Biochemist: This site mixes greasy side chains with many positive charges, so a binder has to cover the former while finding partners for the latter. The target is the alpha-L-fucosidase C-terminal domain-containing protein from Pricia antarctica: MKFHFKQGESVRYTKKKDSPSIYAVSLERPKGTMVLDHIQPTEDSQIFMLGYDQPLSYQFTEKKGLVIDITEEVLNTVGESYAYAFKIKGYERN

The starting design is a 63-residue minibinder: SIIEEVAEVVKAAKEGEVDEETIEEVIEEAEEVIEEGDEDDEATIKLMALLELLKYLLEKKKG

Modelled complex:
């Protein structure tokens, strides 16, 4: 099942039908951290940014939501883009 | 390529140089490519991200 929803003006979510992964798309270049407050990663979740081949560090709390750490190394590796995609492998909505 | 086509339409939409019908047609074409694409392929994921930007631009044009 494919679905979309939004977080403010700059973050949109999408996924392919029947996939265990969801994608968060930032329409703005992230700086230092990325906060997603509509999804919770599963215990075995891995989070990737398109253009960087290692999982990113993240924390989840009910208070802050999903907070993804984005280092300068990651940003330099992915470079400039029209939009920035994060793959969340394993998630629960809400 | 479809990625280049979508990127060109994104640029035109930002400049107001493309109508809503054209944007909608490109969105439909891109969605077909995504559905057939390999989710592990970076090209497919890049297309998914560009498509969300194009959808955002269409919403702004309609509003």
């Amino acid at each position: 099942m494919k679905f979309h929803f939004k977080q403010g003006e700059s973050v949109r979510y999408t996924k392919k039908k029947d996939s265990p992964s969801i994608y968060a798309v930032s329409l703005e270049r992230p700086k230092g951290t990325m906060v997603l407050d509509h999804i919770q990663p599963t215990e075995d979740s891995q989070i990737f940014m398109l253009g960087y081949d290692q999982p990113l560090s993240y924390q989840f709390t009910e208070k802050k939501g999903l907070v993804i750490d984005i280092t300068e190394e990651v940003l330099n590796t992915v470079g400039e883009s029209y939009a920035y995609a994060f793959k969340i492998k394993g998630y629960e909505r809400n | 390529s479809i990625i280049e086509e979508v990127a060109e339409v994104v640029k035109a939409a930002k400049e107001g140089e493309v109508d809503e019908e054209t944007i909608e047609e490109v969105i439909e074409e891109a969605e077909e490519v995504i559905e057939e694409g390999d989710e592990d392929d970076e090209a497919t994921i890049k297309l998914m991200a560009l498509l969300e930007l194009l959808k955002y631009l269409l919403e702004k044009k309609k509003g």

How do they meet?

Structural biologist: The binder's third helix lies across the target's strands, helped by helix 2 and the intervening loop. Every structure and binding effect here is computed, not measured.

Biochemist: Binder Glu31 pairs with target Lys2, while binder Glu52 forms a salt bridge with target Arg12 and hydrogen bonds there and at His4. Does E31L with E52H improve binding, or is it a liability?

Structural biologist: It's a serious predicted liability. Leu31 finds no stable partner. His52 rests against target Arg12 and Val25 and hydrogen bonds to Thr14, but both salt bridges disappear, a likely cost on such a positive surface.

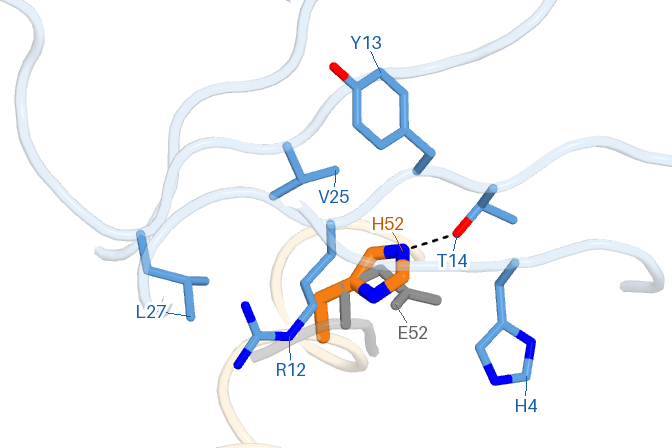
E52H near target His4, Arg12 and Thr14, with the old side chain gray, the new one orange and target residues blue. Throughout, dashed lines are the polar contacts of just the one model drawn; only those that persist from model to model count as bonds in the text.

Biochemist: Binder Glu42, early in helix 3, leans on target Leu50. Briefly, E42P and binding?

Structural biologist: No appreciable predicted effect, so the starting design stays. Pro42 only grazes that leucine, while binder Met48 gains target Thr14. Proline is often tolerated near a helix's beginning, which may apply here.

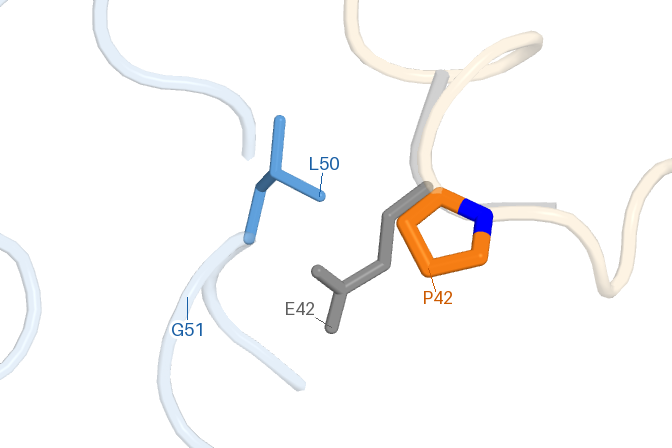
E42P beside target Leu50 and Gly51.

Biochemist: In the binder's loop, Glu39 hydrogen bonds to target Ser19 and Tyr23; in its third helix, Ala49 sits on target Val25. Say whether E39P with A49L raises binding.

Structural biologist: It doesn't; predicted binding falls sharply, and no reliable arrangement emerges. Proline cannot make glutamate's side-chain bonds and leucine may be too bulky, but either could be responsible.

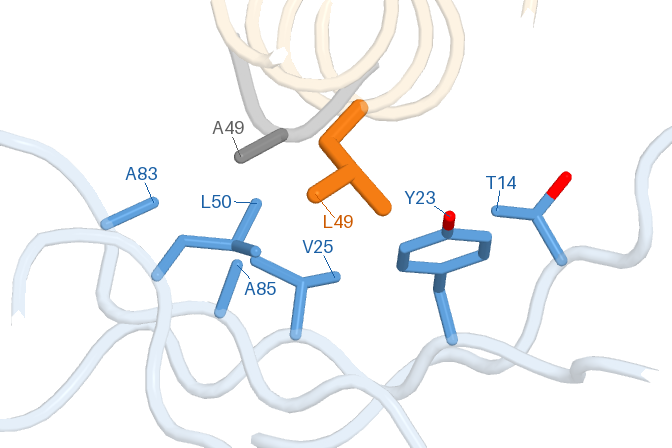
A49L among target Tyr23, Val25 and Ala85.

Biochemist: A49G removes that methyl group from against target Val25, and E59S removes an acid paired with target Lys6 and Arg12. Is this mutant stronger or weaker?

Structural biologist: Weaker in the prediction, and positioned differently. Gly49 merely brushes target Arg12, Thr14 and Val25, and Ser59 has no lasting contact. Lost salt bridges and glycine's flexibility could both contribute.

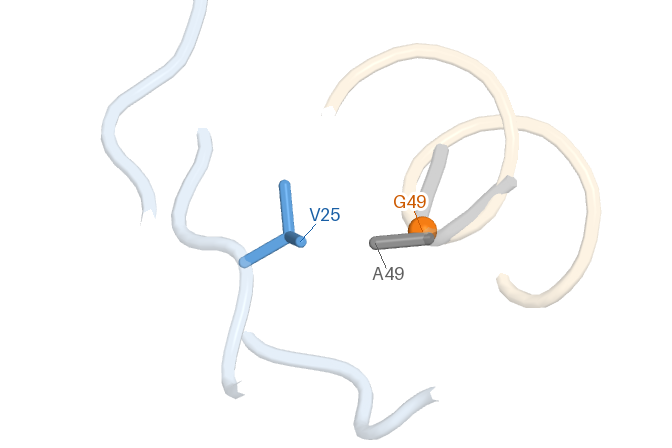
A49G near target Val25, with the old binder laid onto the new pose.

Biochemist: Binder Met48 lies against target Lys15, Lys16 and Tyr23. Tell me if M48A compromises binding when combined with A49I, over target Val25.

Structural biologist: Yes, predicted binding is badly compromised, and the binder cannot be placed with confidence. Alanine may leave a gap while branched isoleucine crowds a tight spot.

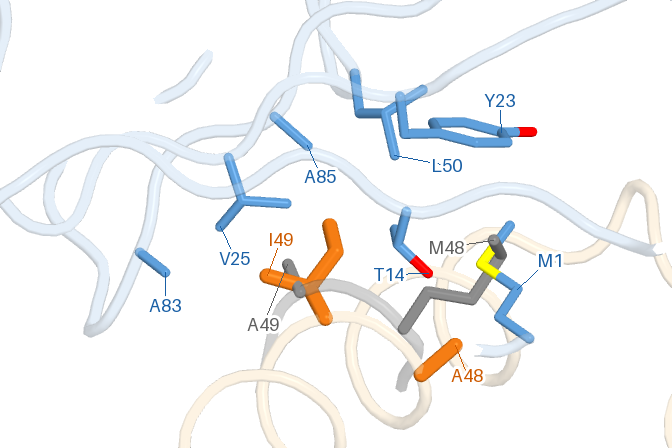
M48A and A49I with target Thr14, Tyr23 and Val25.

Biochemist: Binder Lys55 sits near another positive charge, target Lys2. Is binding preserved, improved or reduced following K55H?

Structural biologist: Preserved, by prediction, and the replacement isn't kept. His55 skims target Arg12. The original repulsion probably costs little.

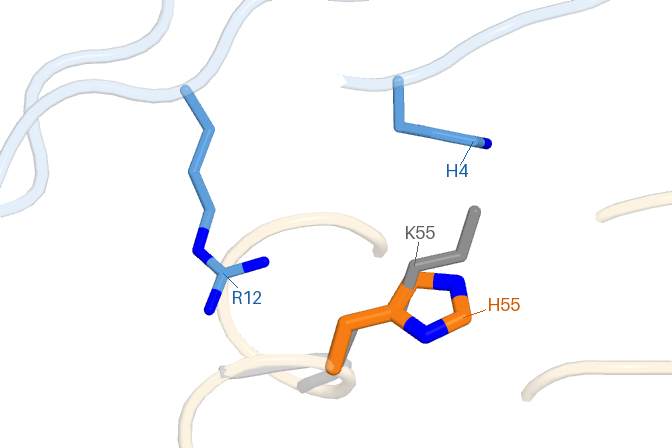
K55H near target His4 and Arg12.

Biochemist: Back to binder Glu39, bonded to target Ser19 and Tyr23, and binder Glu42, on target Leu50. Does E39L with E42M help, or is it a liability?

Structural biologist: A major liability, as modelled. Leu39 holds nothing steadily and Met42 hardly reaches the leucine. The binder shifts, gaining some contacts but losing its Gly37 bond to target Lys16 and its Asp40 bridge to target Lys87. Since position 42 tolerates proline, losing Glu39 is the likelier cause.

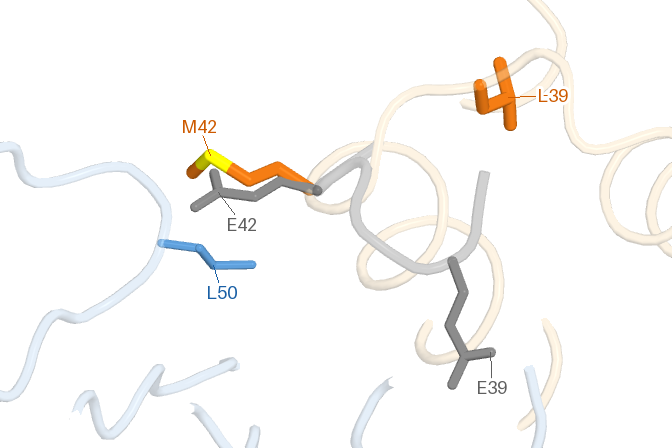
E39L and E42M with target Leu50, the old binder laid onto the new pose.

Biochemist: On binder helix 2, Ile34 touches target Lys16 and shares a backbone hydrogen bond with it; binder Glu35 grazes target Lys16 and Lys17. What do I34Y and E35Q do to binding?

Structural biologist: They're predicted to impair it. Tyr34 keeps both interactions and Gln35 adds a backbone bond to that lysine. Other contacts rearrange, however, and binder Glu52 loses its backbone bond with target Arg12, perhaps outweighing the gain.

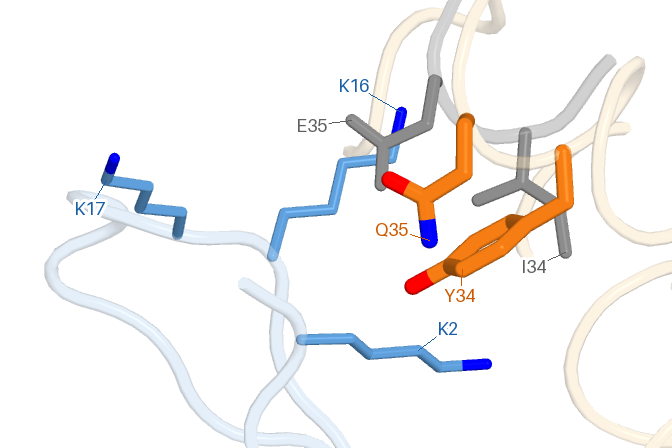
I34Y and E35Q near target Lys2, Lys16 and Lys17.

Biochemist: Binder Ile45, in helix 3, nestles against target Tyr23 and Leu50. Does I45V raise binding?

Structural biologist: It does in the prediction, and this becomes the best design so far. Val45 touches the same residues, so the contacts don't explain the gain; the smaller side chain may fit more comfortably.

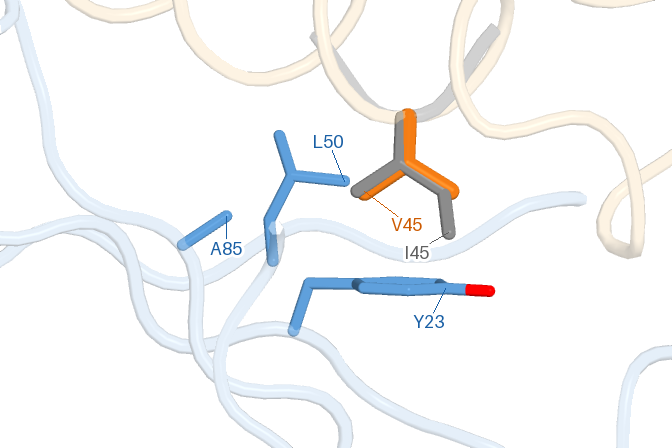
I45V with target Tyr23, Leu50 and Ala85.

Biochemist: On binder helix 1, Val10 and Lys14 scarcely reach target Tyr82. With V10I and K14M added, is binding stronger or weaker?

Structural biologist: Stronger, as computed, and both are carried forward. Ile10 and Met14 each settle against the tyrosine. Covering its ring with nonpolar side chains probably helps, though their shares can't be separated.

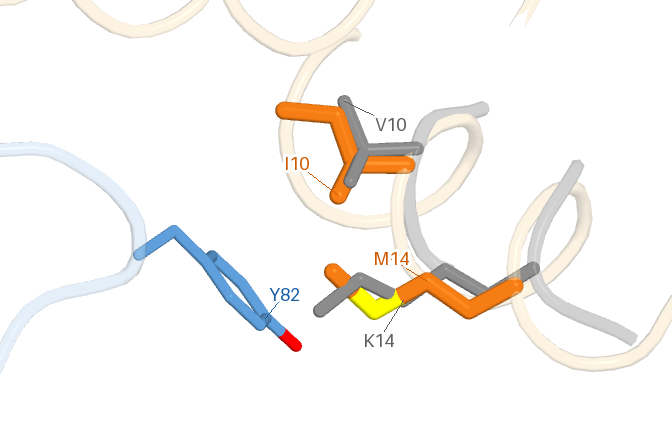
V10I and K14M beside target Tyr82.

Biochemist: Binder Ile10 now meets target Tyr82, and binder Tyr56 covers target Arg12 and Leu27. Tell me if I10D with Y56L compromises binding.

Structural biologist: Yes, the expected loss is large. Asp10 lets go of the tyrosine, Leu56 retains only target Leu27, and binder Glu52 loses its backbone bond with target Arg12. Both replacements plausibly uncover surface that was usefully buried.

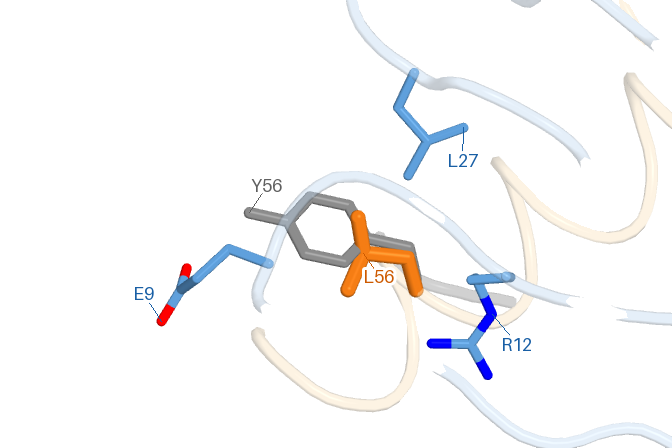
Y56L near target Glu9, Arg12 and Leu27.

Biochemist: Binder Glu52 and Glu59 both pair with target Arg12, the latter also with target Lys6. Is binding preserved, improved or reduced following E52N and E59H?

Structural biologist: Greatly reduced in the prediction, with no trustworthy placement. Neither new side chain is negative, so those target charges presumably go unanswered.

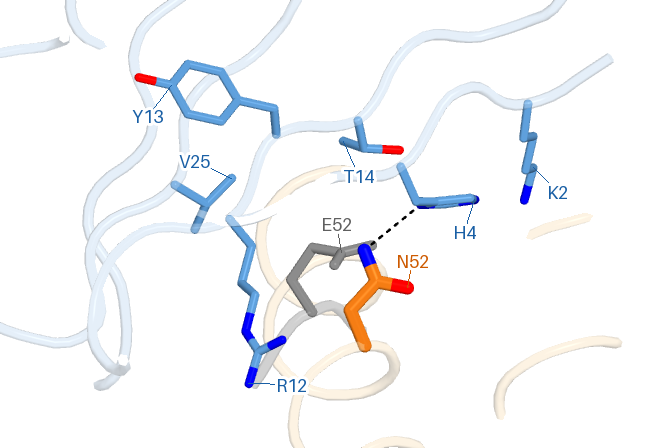
E52N among target His4, Arg12 and Thr14.

Biochemist: Binder Ala7 brushes target Tyr82, and binder Met48 spans target Lys15, Lys16 and Tyr23. Is A7G with M48F an improvement or a liability?

Structural biologist: A severe computed liability. Gly7 still brushes the tyrosine, but Phe48 moves to target Met1, Thr14 and Val25, and binder Glu39 holds target Tyr23 only by a backbone bond. The rigid ring may not fit methionine's space, and glycine may loosen helix 1.

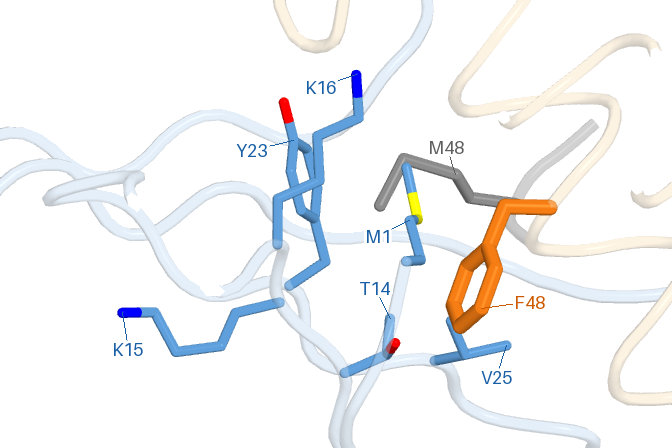
M48F with target Met1, Thr14, Lys16 and Tyr23.

Biochemist: Binder Glu52 bonds to target Arg12, and binder Tyr56 lies over that arginine and target Leu27. Briefly, E52L with Y56F?

Structural biologist: They heavily impair predicted binding. Leu52 touches target Met1, Arg12 and Val25 without a salt bridge or hydrogen bond, and Phe56 keeps only target Leu27. Nonpolar contact seems a poor substitute for charge pairing here.

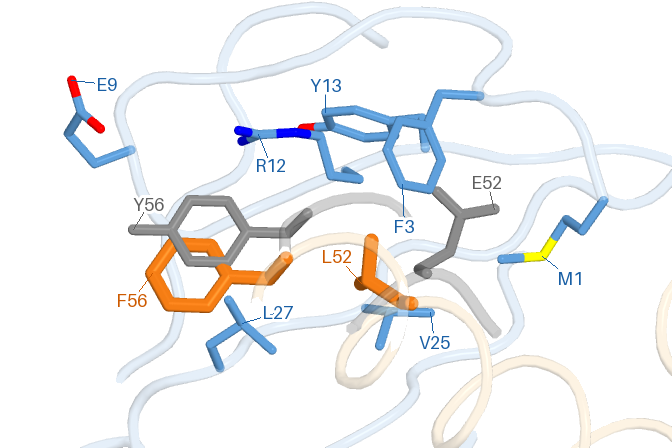
E52L and Y56F near target Arg12, Val25 and Leu27.

Biochemist: Binder Glu42 rests on target Leu50, and binder Leu53 on target Leu27 and Tyr82. Say whether E42H with L53V raises binding.

Structural biologist: It doesn't; predicted binding is flat, and neither is kept. His42 maintains its contact, while Val53 keeps target Tyr82 and trades Leu27 for Ala83, apparently an even exchange.

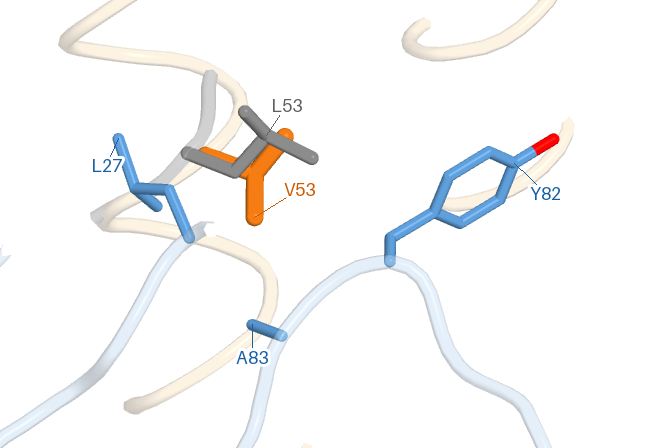
L53V among target Leu27, Tyr82 and Ala83.

Biochemist: The binder's own Leu50 presses on target Tyr82, and its Tyr56 on target Arg12 and Leu27. Is the L50I, Y56F mutant stronger or weaker?

Structural biologist: Weaker, by prediction. Phe56 keeps both partners this time, but Ile50 only skims target Tyr82 and Ala83. Binder Met14 loses target Tyr82, and binder Lys46 loses target Leu50. Branching near the backbone may disturb this packing, though the missing hydroxyl could matter too.

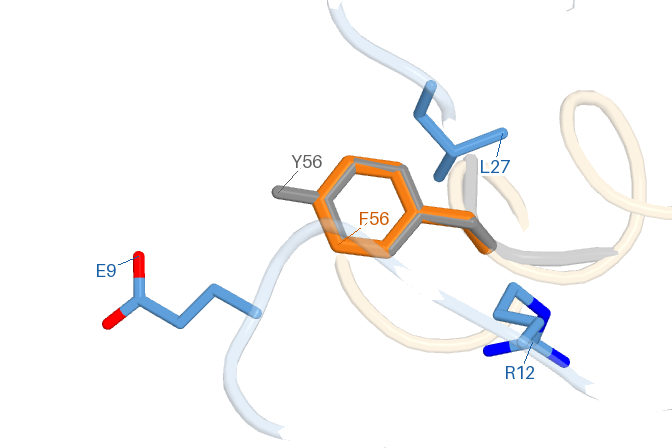
Y56F beside target Glu9, Arg12 and Leu27.

Biochemist: Binder Lys11, on helix 1, makes only glancing contact with target Tyr82. Does K11F compromise binding?

Structural biologist: Yes, severely, as modelled. Phe11 finds no consistent partner, binder Ile10 and Met14 both leave target Tyr82, and binder Lys46 leaves target Leu50. The bulky ring may alter how helix 1 sits.

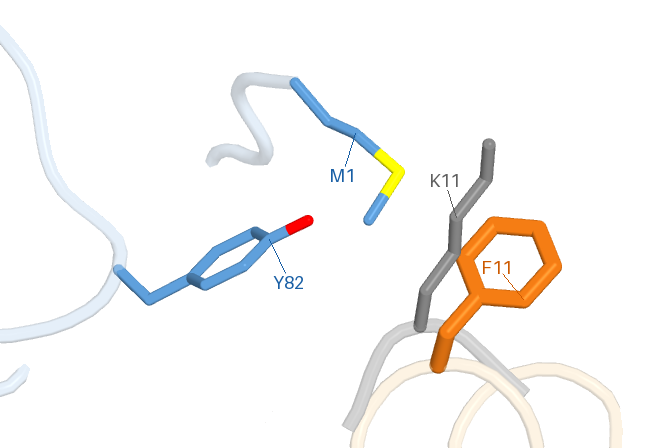
K11F with target Met1 and Tyr82.

Biochemist: Neither Asp38 in the binder's loop nor Gly63 at its end has a regular target partner. Is binding preserved, improved or reduced following D38S and G63Q?

Structural biologist: Improved in the prediction, and both are kept. Ser38 just reaches target Lys16, and Gln63 stays free. Binder Ile34 stops packing against that lysine, and binder Asp40 loses its bridge to target Lys87, so the contacts don't account for the gain.

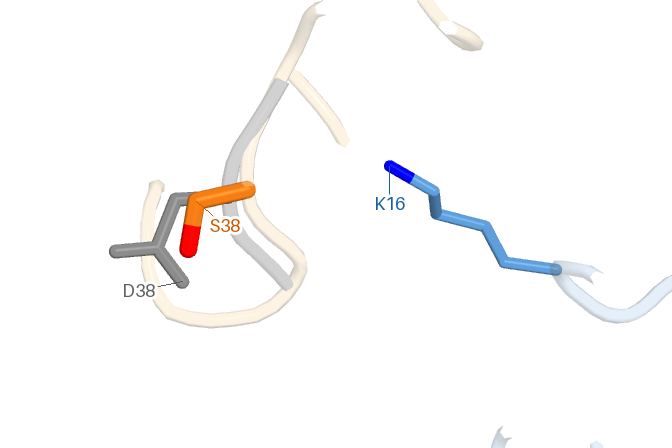
D38S near target Lys16.

Biochemist: Which design comes out best overall?

Structural biologist: The one carrying V10I, K14M, D38S, I45V and G63Q: SIIEEVAEVIKAAMEGEVDEETIEEVIEEAEEVIEEGSEDDEATVKLMALLELLKYLLEKKKQ

Its predicted binding is far better than the starting design's, and its interface is modelled with confidence.

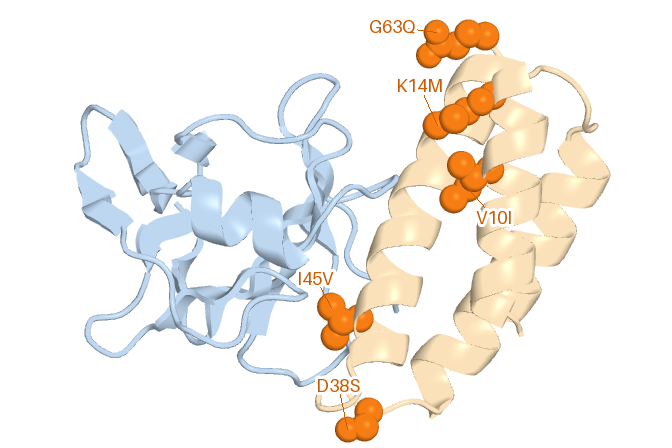
The final complex, with the target pale blue, the binder pale orange and side chains that differ from the start as orange spheres.

Biochemist: So what does this target want from a binder?

Structural biologist: The predictions favor acids around a closely fitted nonpolar center. Binder Glu52 and Glu59 share target Arg12, with the latter also reaching target Lys6. Binder Glu31 pairs with target Lys2, and binder Glu39 bonds to target Ser19 and Tyr23.

In the center, they favor the binder's compact Val45 and flexible Met48 against target Tyr23, its small Ala49 over target Val25, and its Tyr56 across target Arg12 and Leu27. Binder Ile10, Met14, Leu50 and Leu53 give target Tyr82 a nonpolar surround. Binder positions 42 and 55 look tolerant, and 53 accepts valine.

They argue against phenylalanine at binder position 11. On the less direct evidence of paired replacements, they also disfavor removing those acids, putting an acid at 10, swapping Met48 for alanine or a ring, and making Ala49 either larger or smaller.